# Exploring the interface between a minibinder and a phage protein

The target was a phage protein, or possibly one domain of it. Its binding site spanned several helices, a set of beta strands and the neighbouring loops.

Target sequence: MDKKAAMQRIIELTYSEDWQNDKEAASEVMRLGREMWADKSNKPRPRKIAIWHGDKILVTGTAQQLATLTGLHEKIVRKRARCGYTDVKKRTFRYVEESS

The binder was a 70-residue minibinder that faced this site with three strands, a helix and loops.

Starting sequence: QRKFRVVFAEEALDDYGRPAFNIIAISRKGRGVDLFVSAEHIPGVYSKSAAEIREAMEDIADDLAELANQ

The two are predicted to dock like this:
């Protein structure tokens, strides 16, 4: 199952507030989640962007993942990572490089 | 109120063998994201239960969502 279909299925299965009490739904979410993360080992992989706070990484993800998380447009996330933008709370966007 | 809820979490290792988590979070708008979170960003992670770790990850996701306000 491709990643887009798996994510959509997880969203559907977790739509009910008590989805965790449905043993079949909970088991399927676990199965799909493992499949999505197993598929992440396949190539090619999108470039990852890290959001730093000081000298520690808070989170790593693709521009799309971080855009969803932050509410920023994906284009802005990529621009911030390209420019090394640091906000007033000292959170910095940086592409993850193989040299580090 | 929380913007994201963690519906899947699994222990993982980063490229350097350090502890991390493979997460899937769903927003209140019904959008999903898969996140990779280093365990070093969860204070006291080795003494926390799975539920406490999930709560910490949701706090991290909400904190990062505030970046859109800049």
């Amino acid at each position: 199952m491709d990643k887009k279909a798996a994510m959509q299925r997880i969203i559907e299965l977790t739509y009910s507030e008590d989805w965790q009490n449905d043993k079949e739904a909970a088991s399927e979410v676990m199965r799909l989640g493992r499949e999505m993360w197993a598929d992440k080992s396949n190539k090619p992989r999108p470039r990852k962007i890290a959001i730093w706070h000081g000298d520690k990484i808070l989170v790593t993800g693709t521009a799309q993942q971080l855009a969803t998380l932050t509410g920023l447009h994906e284009k802005i996330v990529r621009k911030r990572a390209r420019c090394g933008y640091t906000d007033v709370k000292k959170r910095t966007f940086r592409y993850v490089e193989e040299s580090s | 109120q929380r913007k994201f809820r963690v519906v899947f979490a699994e222990e993982a290792l980063d490229d350097y063998g350090r502890p991390a988590f493979n997460i899937i979070a769903i927003s209140r708008k019904g959008r999903g994201v898969d996140l990779f979170v280093s365990a070093e960003h969860i204070p006291g992670v080795y003494s926390k239960s799975a539920a406490e770790i999930r709560e910490a990850m949701e706090d991290i996701a909400d904190d990062l969502a505030e970046l859109a306000n800049q």

Each mutant was built on, and compared with, the best design so far, called the template. All structures and binding effects described here, however plausible, were predicted rather than measured. Mutations always refer to the binder.

## The binder's strands and the end of its helix

The first mutant combined V7Q/I23L/A65L/L67D. Binder V7 had rested against target T14 and W19, and binder L67 against target I51 and F93, while I23 and A65 only grazed the target. Predicted affinity was far lower, and no reliable binding pose emerged. Putting polar groups into two largely hydrophobic contacts was a likely cause, though no single mutation could be blamed.

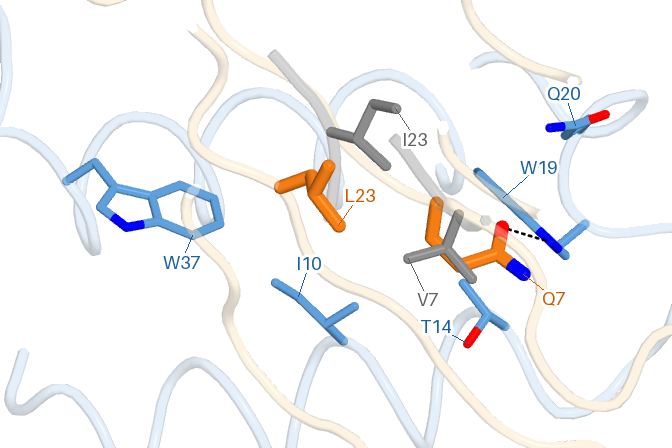
V7Q and I23L near target T14, W19 and W37, with old side chains in gray, new ones in orange and target residues in blue. Dashes in these pictures mark polar contacts in a single prediction; the text follows the consensus of the predictions, so the two can differ.

F8V/V33I/D34P/L64F altered four contact residues. F8 had lain across target M30, G33, R34 and W37, and V33 against target Q65 and T68. D34 had formed salt bridges to target K3 and K40 and hydrogen bonds to Q65, while L64 met target I51, V59 and L69. This mutant scored below the template and could not be placed with confidence. Shrinking the aromatic side chain or forcing proline into a strand may have contributed.

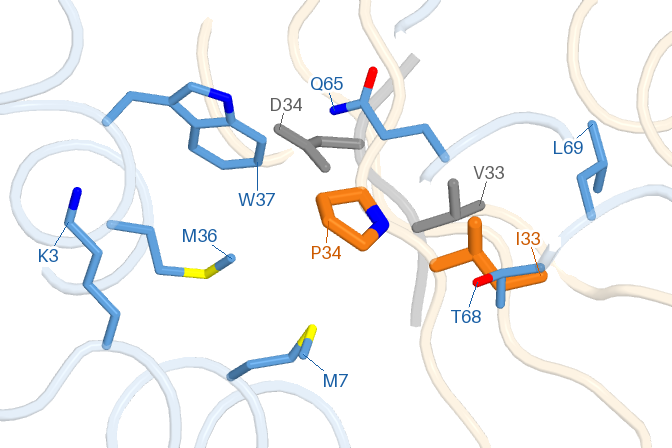
D34P and V33I beside target K3, W37, Q65 and T68.

L67M changed only the helix leucine that touched target I51 and F93. The predicted effect was positive, and this mutant became the template. Methionine gave up target I51, kept F93 and reached T70, L72 and R91. Elsewhere, the backbone of binder I23 gained a hydrogen bond to target W37. A longer, unbranched side chain probably followed this surface more closely while remaining hydrophobic.

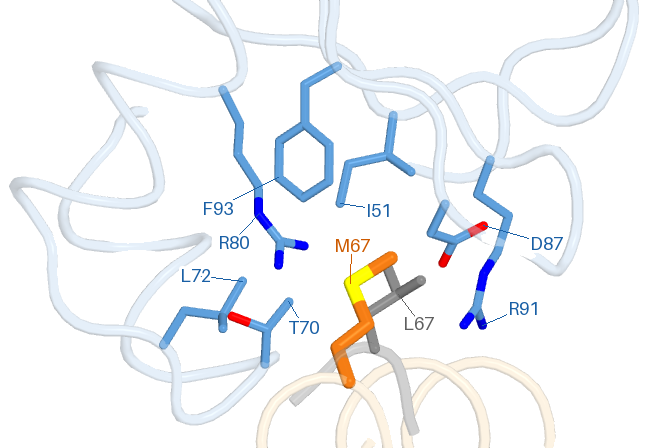
L67M among target I51, T70, L72, R91 and F93.

## Along the target's strands

V37I added a carbon to a valine in the binder's third strand that leaned on target V59. Predicted affinity was essentially unchanged, so the template stayed. Isoleucine touched the same residue, and its extra bulk apparently found nothing more to cover.

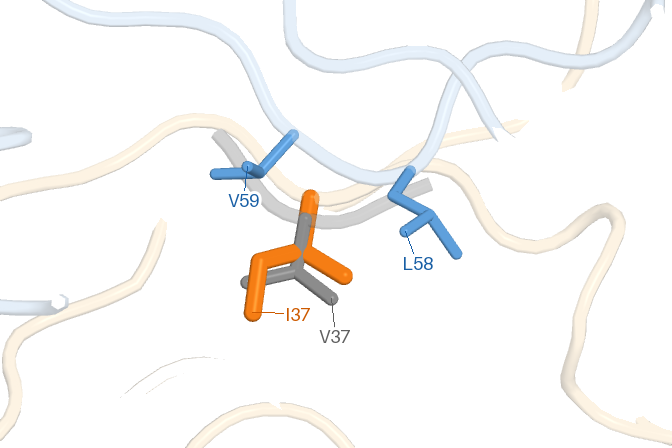
V37I next to target L58 and V59.

In the second strand, R18W replaced an arginine that skimmed target W52, D55, K56 and I57. The mutation was expected to reduce affinity. Tryptophan made no consistent contact, although binder R5 and R54 gained hydrogen bonds to target T14 and Q20. The rigid ring may have suited this partly charged patch less well than a flexible arginine.

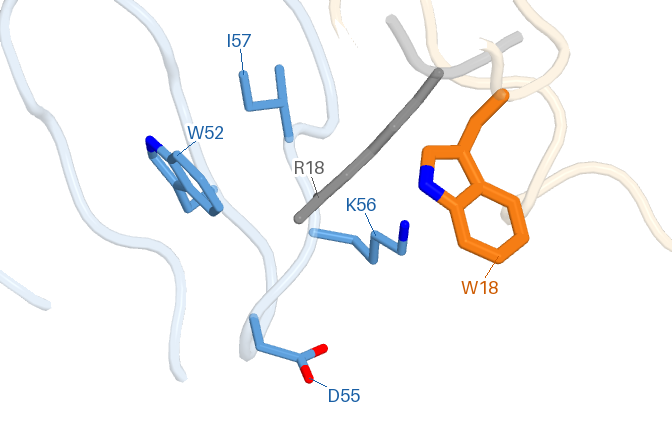
R18W near target W52, D55, K56 and I57.

L64I swapped the helix leucine lying against target I51, V59 and L69 for its isomer. It scored below the template. Isoleucine traded target I51 for L58, and the hydrogen bond from binder I23 to target W37 disappeared, along with some packing elsewhere. Branching closer to the backbone plausibly changed how the helix sat, suggesting that shape mattered here as well as hydrophobicity.

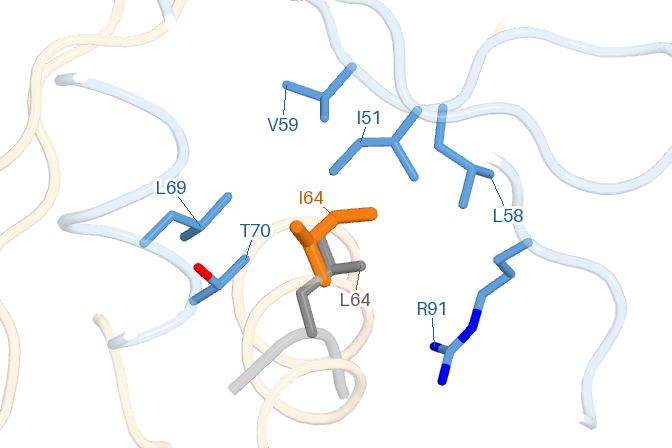
L64I among target I51, L58, V59 and L69.

Next came D15L/R18W/N22I/R54L. Binder D15, in a loop, had contacted target V96, and binder N22 had contacted target W37. R18 and R54 had made only glancing contacts. The predicted effect was strongly negative, with no dependable pose. R18W had been unfavorable alone, but the larger drop suggested an added cost from the other mutations, each of which replaced a polar side chain with a greasy one.

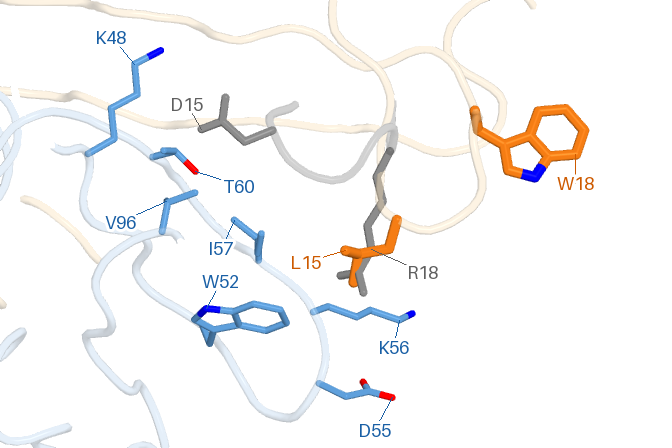
R18W and D15L, laid onto the earlier design's pose, near target K48, W52, I57 and V96.

## Polar groups around the interface

F4Y added a hydroxyl to the first-strand phenylalanine that rested on target L69. The mutant scored about level with the template and was not kept. Tyrosine preserved the contact and hydrogen-bonded to the backbone of target T68. Such a bond may only repay the cost of taking its partners away from water.

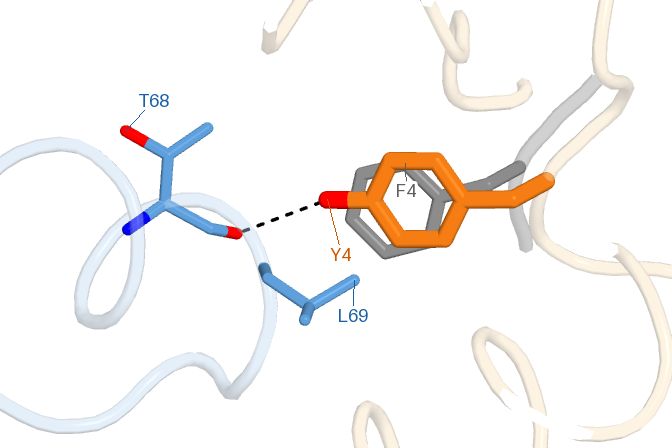
F4Y beside target T68 and L69.

H41A trimmed a loop histidine that touched target K56 and L58 and hydrogen-bonded to the backbone of target I57. Predicted affinity was far higher, and the mutation joined L67M in the template. Alanine touched only target L58, but binder D15, R18 and I24 gained contacts with target K48, I57 and I10, respectively. Histidine may have crowded the target's strand, so that removing it let the rest of the binder settle, even at the price of a hydrogen bond.

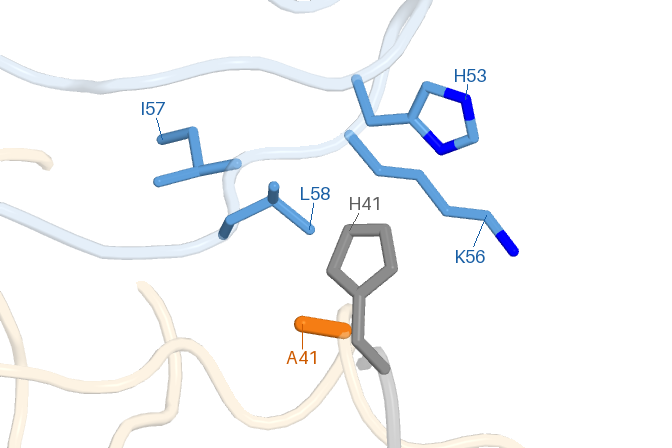
H41A facing target K56, I57 and L58.

On the binder's helix, D63E lengthened an aspartate that just reached target R91. The predicted effect was neutral, and aspartate stayed. Glutamate made the same marginal contact, with no salt bridge to show for its extra reach.

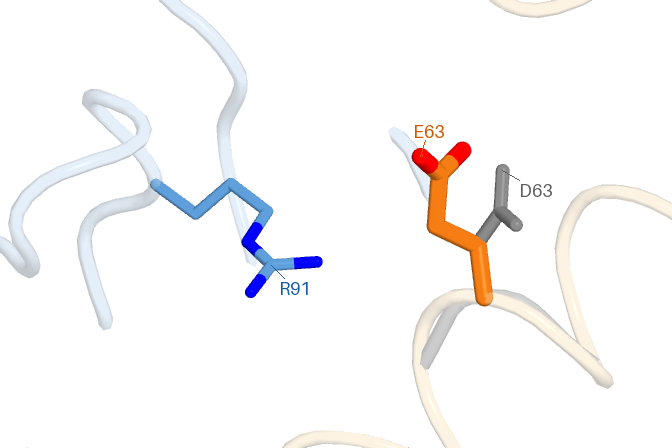
D63E near target R91.

F4Y was then tried on the template carrying H41A, where the phenylalanine still met target L69. Again predicted affinity hardly moved, and the mutation was left out. Tyrosine now hydrogen-bonded to the backbones of target T68 and L69, while binder L35 lost contact with target Q65. The added bonds seemed to bring no net benefit in either background.

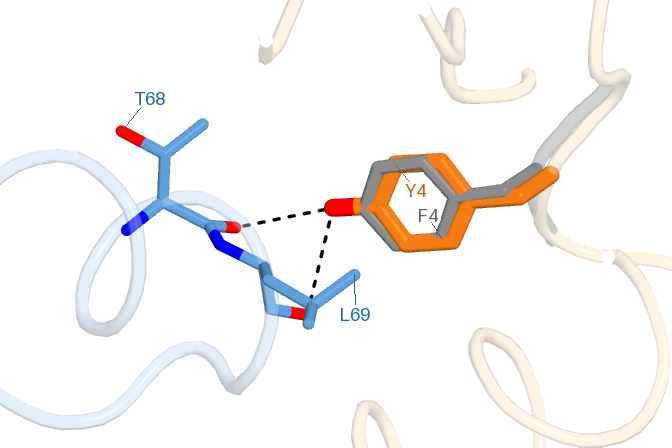
F4Y with target T68 and L69.

## Facing the target's helices

I23K put a positive charge in the second strand, where isoleucine only brushed target W37. This was expected to reduce affinity sharply, and no trustworthy pose was found. So faint a contact could not explain the loss. Isoleucine may instead have supported the binder's own fold, a role that lysine would fill poorly.

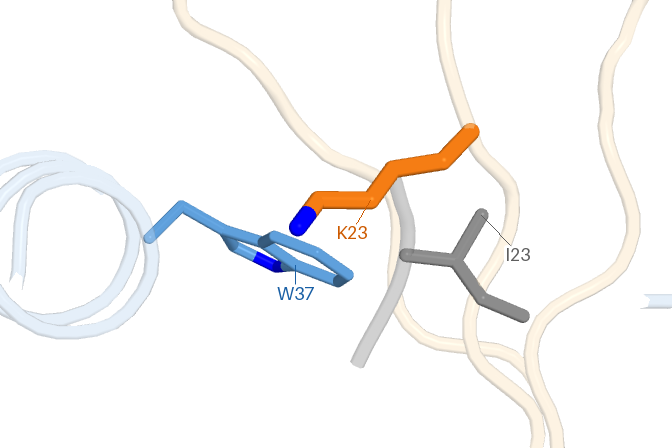
I23K, laid onto the earlier design's pose, beside target W37.

I23Y/I26T/V33H/L64N changed that position along with three hydrophobic contacts: I26 on target I10 and I11, V33 on target Q65 and T68, and L64 on target I51, V59 and L69. It scored far below the template, and the binder shifted. T26 kept target I11 and hydrogen-bonded to T14, but binder Y23 and H33 made only slight contact and N64 had no stable partner. New polar bonds, including a salt bridge from binder R28 to target E17, apparently could not replace the lost packing.

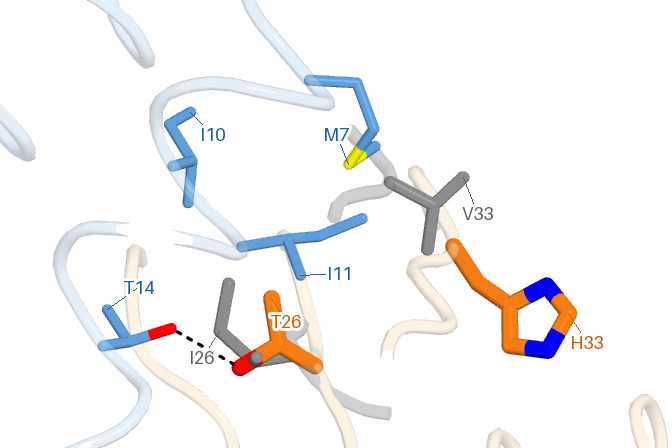
I26T and V33H near target M7, I10, I11 and T14, with the old binder laid onto the new pose.

I23L, alone this time, again replaced the isoleucine at the fringe of target W37. Predicted affinity was about the same, and the template was retained. Leucine made an equally light contact. Its tolerance, set against the result for lysine, fitted a need for hydrophobic character here, and suggested that the first mutant had suffered mainly from its other changes.

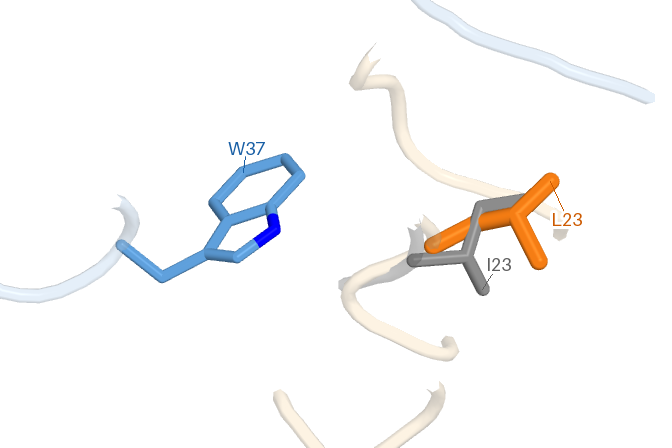
I23L next to target W37.

In F8I/R31K/D63A/L64Y, binder R31 and D63 had been peripheral, whereas F8 had covered target M30, G33, R34 and W37, and L64 had met target I51, V59 and L69. The predicted effect was large and negative, leaving the pose uncertain. Target G33 lacks a side chain and probably left room for a flat ring that isoleucine could not mimic. Tyrosine may also have been too bulky at position 64, and these effects could not be separated.

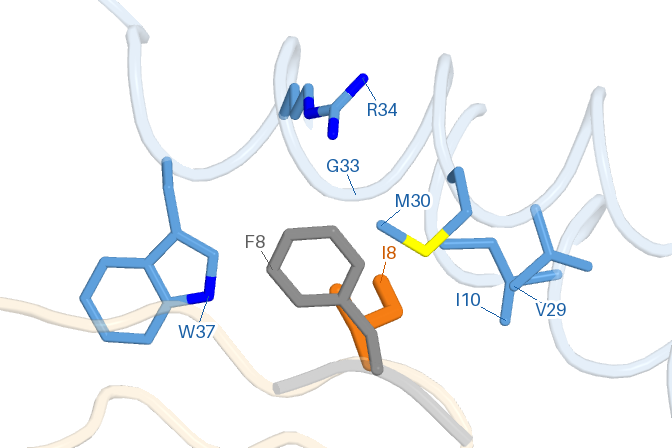
F8I, laid onto the earlier design's pose, over target M30, G33, R34 and W37.

## The binder's third strand and its surroundings

R18F/L35G/S38N/M67S spanned two strands and the helix. R18 had touched target W52 and I57, and L35 target V59, Q65 and L69. S38 had hydrogen-bonded to the backbones of target I57 and L58, and M67 had lain against target T70, L72, R91 and F93. Predicted affinity fell steeply. Binder F18 and G35 made little or no contact, N38 lost serine's hydrogen bonds, and S67 offered only a hydrogen bond to target R91. Lost hydrophobic surface and disrupted strand pairing probably both contributed.

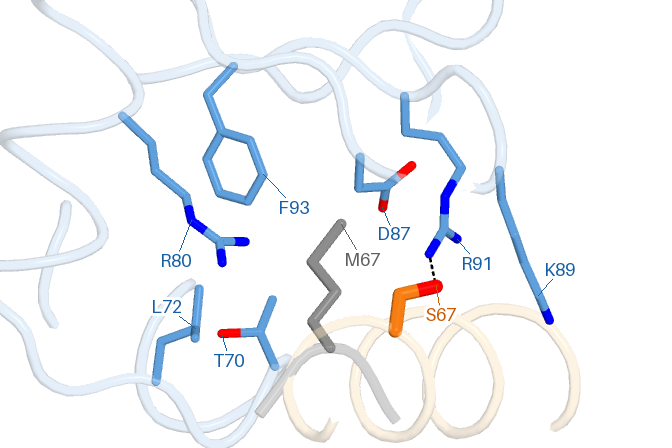
M67S among target T70, L72, R91 and F93.

G32A added a methyl group where glycine lay just within reach of target M7, I11 and T68. The mutant scored below the template. Yet alanine nestled against target M7 and I11, and the backbone of binder D63 gained a hydrogen bond to target R91, so the contacts did not explain the result. Glycine may have allowed a backbone shape or a close approach that alanine hindered.

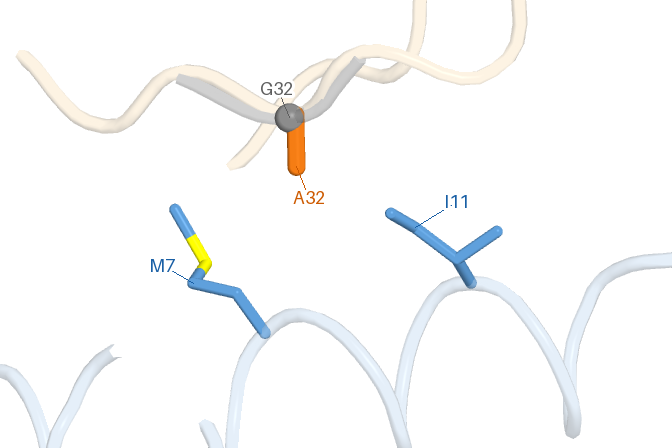
G32A beside target M7 and I11.

Y16F/D34M/F36T/A68K changed two loop and two strand positions. Y16 had touched target A50, W52, I57 and V96, and A68 target G71. D34 had formed a salt bridge to target K3, hydrogen-bonded to Q65 and contacted M7, M36 and W37. Binder F36 had rested on target W37 while its backbone paired with T60.

The combination was expected to enhance affinity and became the template. F16 exchanged target A50 for S99, and binder K68 still met target G71. M34 lost the salt bridge but stayed against target M36 and W37, while binder T36 gave up its predecessor's W37 contact. Both strand positions kept their backbone hydrogen bonds. Methionine may have suited its nonpolar neighbours better than aspartate, and threonine generally favors strands, but none of the four mutations was tested alone.

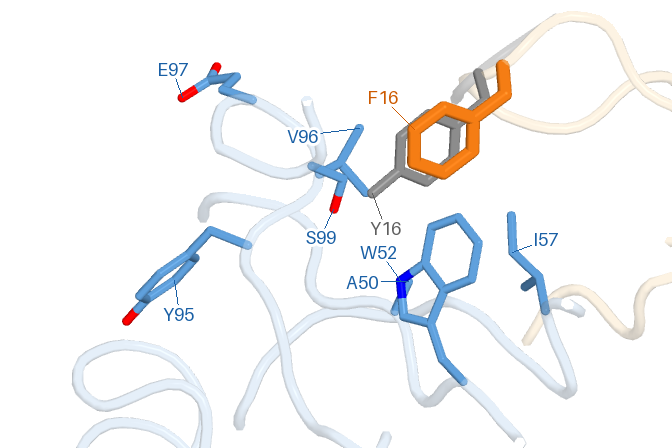
Y16F among target A50, W52, I57, V96 and S99.

## The whole interface

The best design carried Y16F/D34M/F36T/H41A/L67M/A68K. Its predicted affinity was far higher than that of the start, and its interface was modelled with confidence.

Final sequence: QRKFRVVFAEEALDDFGRPAFNIIAISRKGRGVMLTVSAEAIPGVYSKSAAEIREAMEDIADDLAEMKNQ

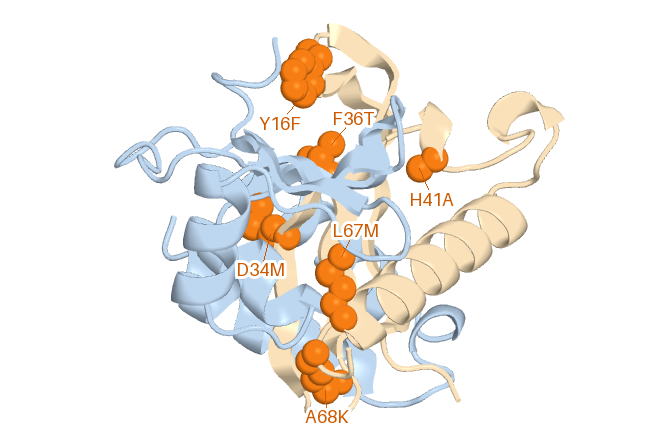
The final complex, with the target in pale blue, the binder in pale orange and side chains that differ from the start as orange spheres.

The predictions favored hydrophobic coverage of two regions. On one, binder V7, F8, I24, I26 and M34 covered the target's helical surface, including I10, I11, W19, M30 and W37. On the other, leucine at binder position 64 fitted target I51, V59 and L69, and methionine at 67 reached target L72 and F93. Binder T36 and S38 paired their backbones with target T60 and L58, and an aromatic ring at binder position 16 lay against target W52. Small residues were preferred at two binder positions, alanine at 41 and glycine at 32, while position 23 accepted isoleucine or leucine. The preferences at 23, 32, 41, 64 and 67 rested on single mutations, making them the clearest.

The predictions argued against lysine at binder position 23, tryptophan at 18 and even isoleucine at 64. Less directly, they disfavored losing the ring at 8, putting proline at 34 or glycine at 35, and placing polar side chains on the main hydrophobic patches. Overall, they favored well-fitting nonpolar side chains and intact backbone pairing over additional side-chain hydrogen bonds.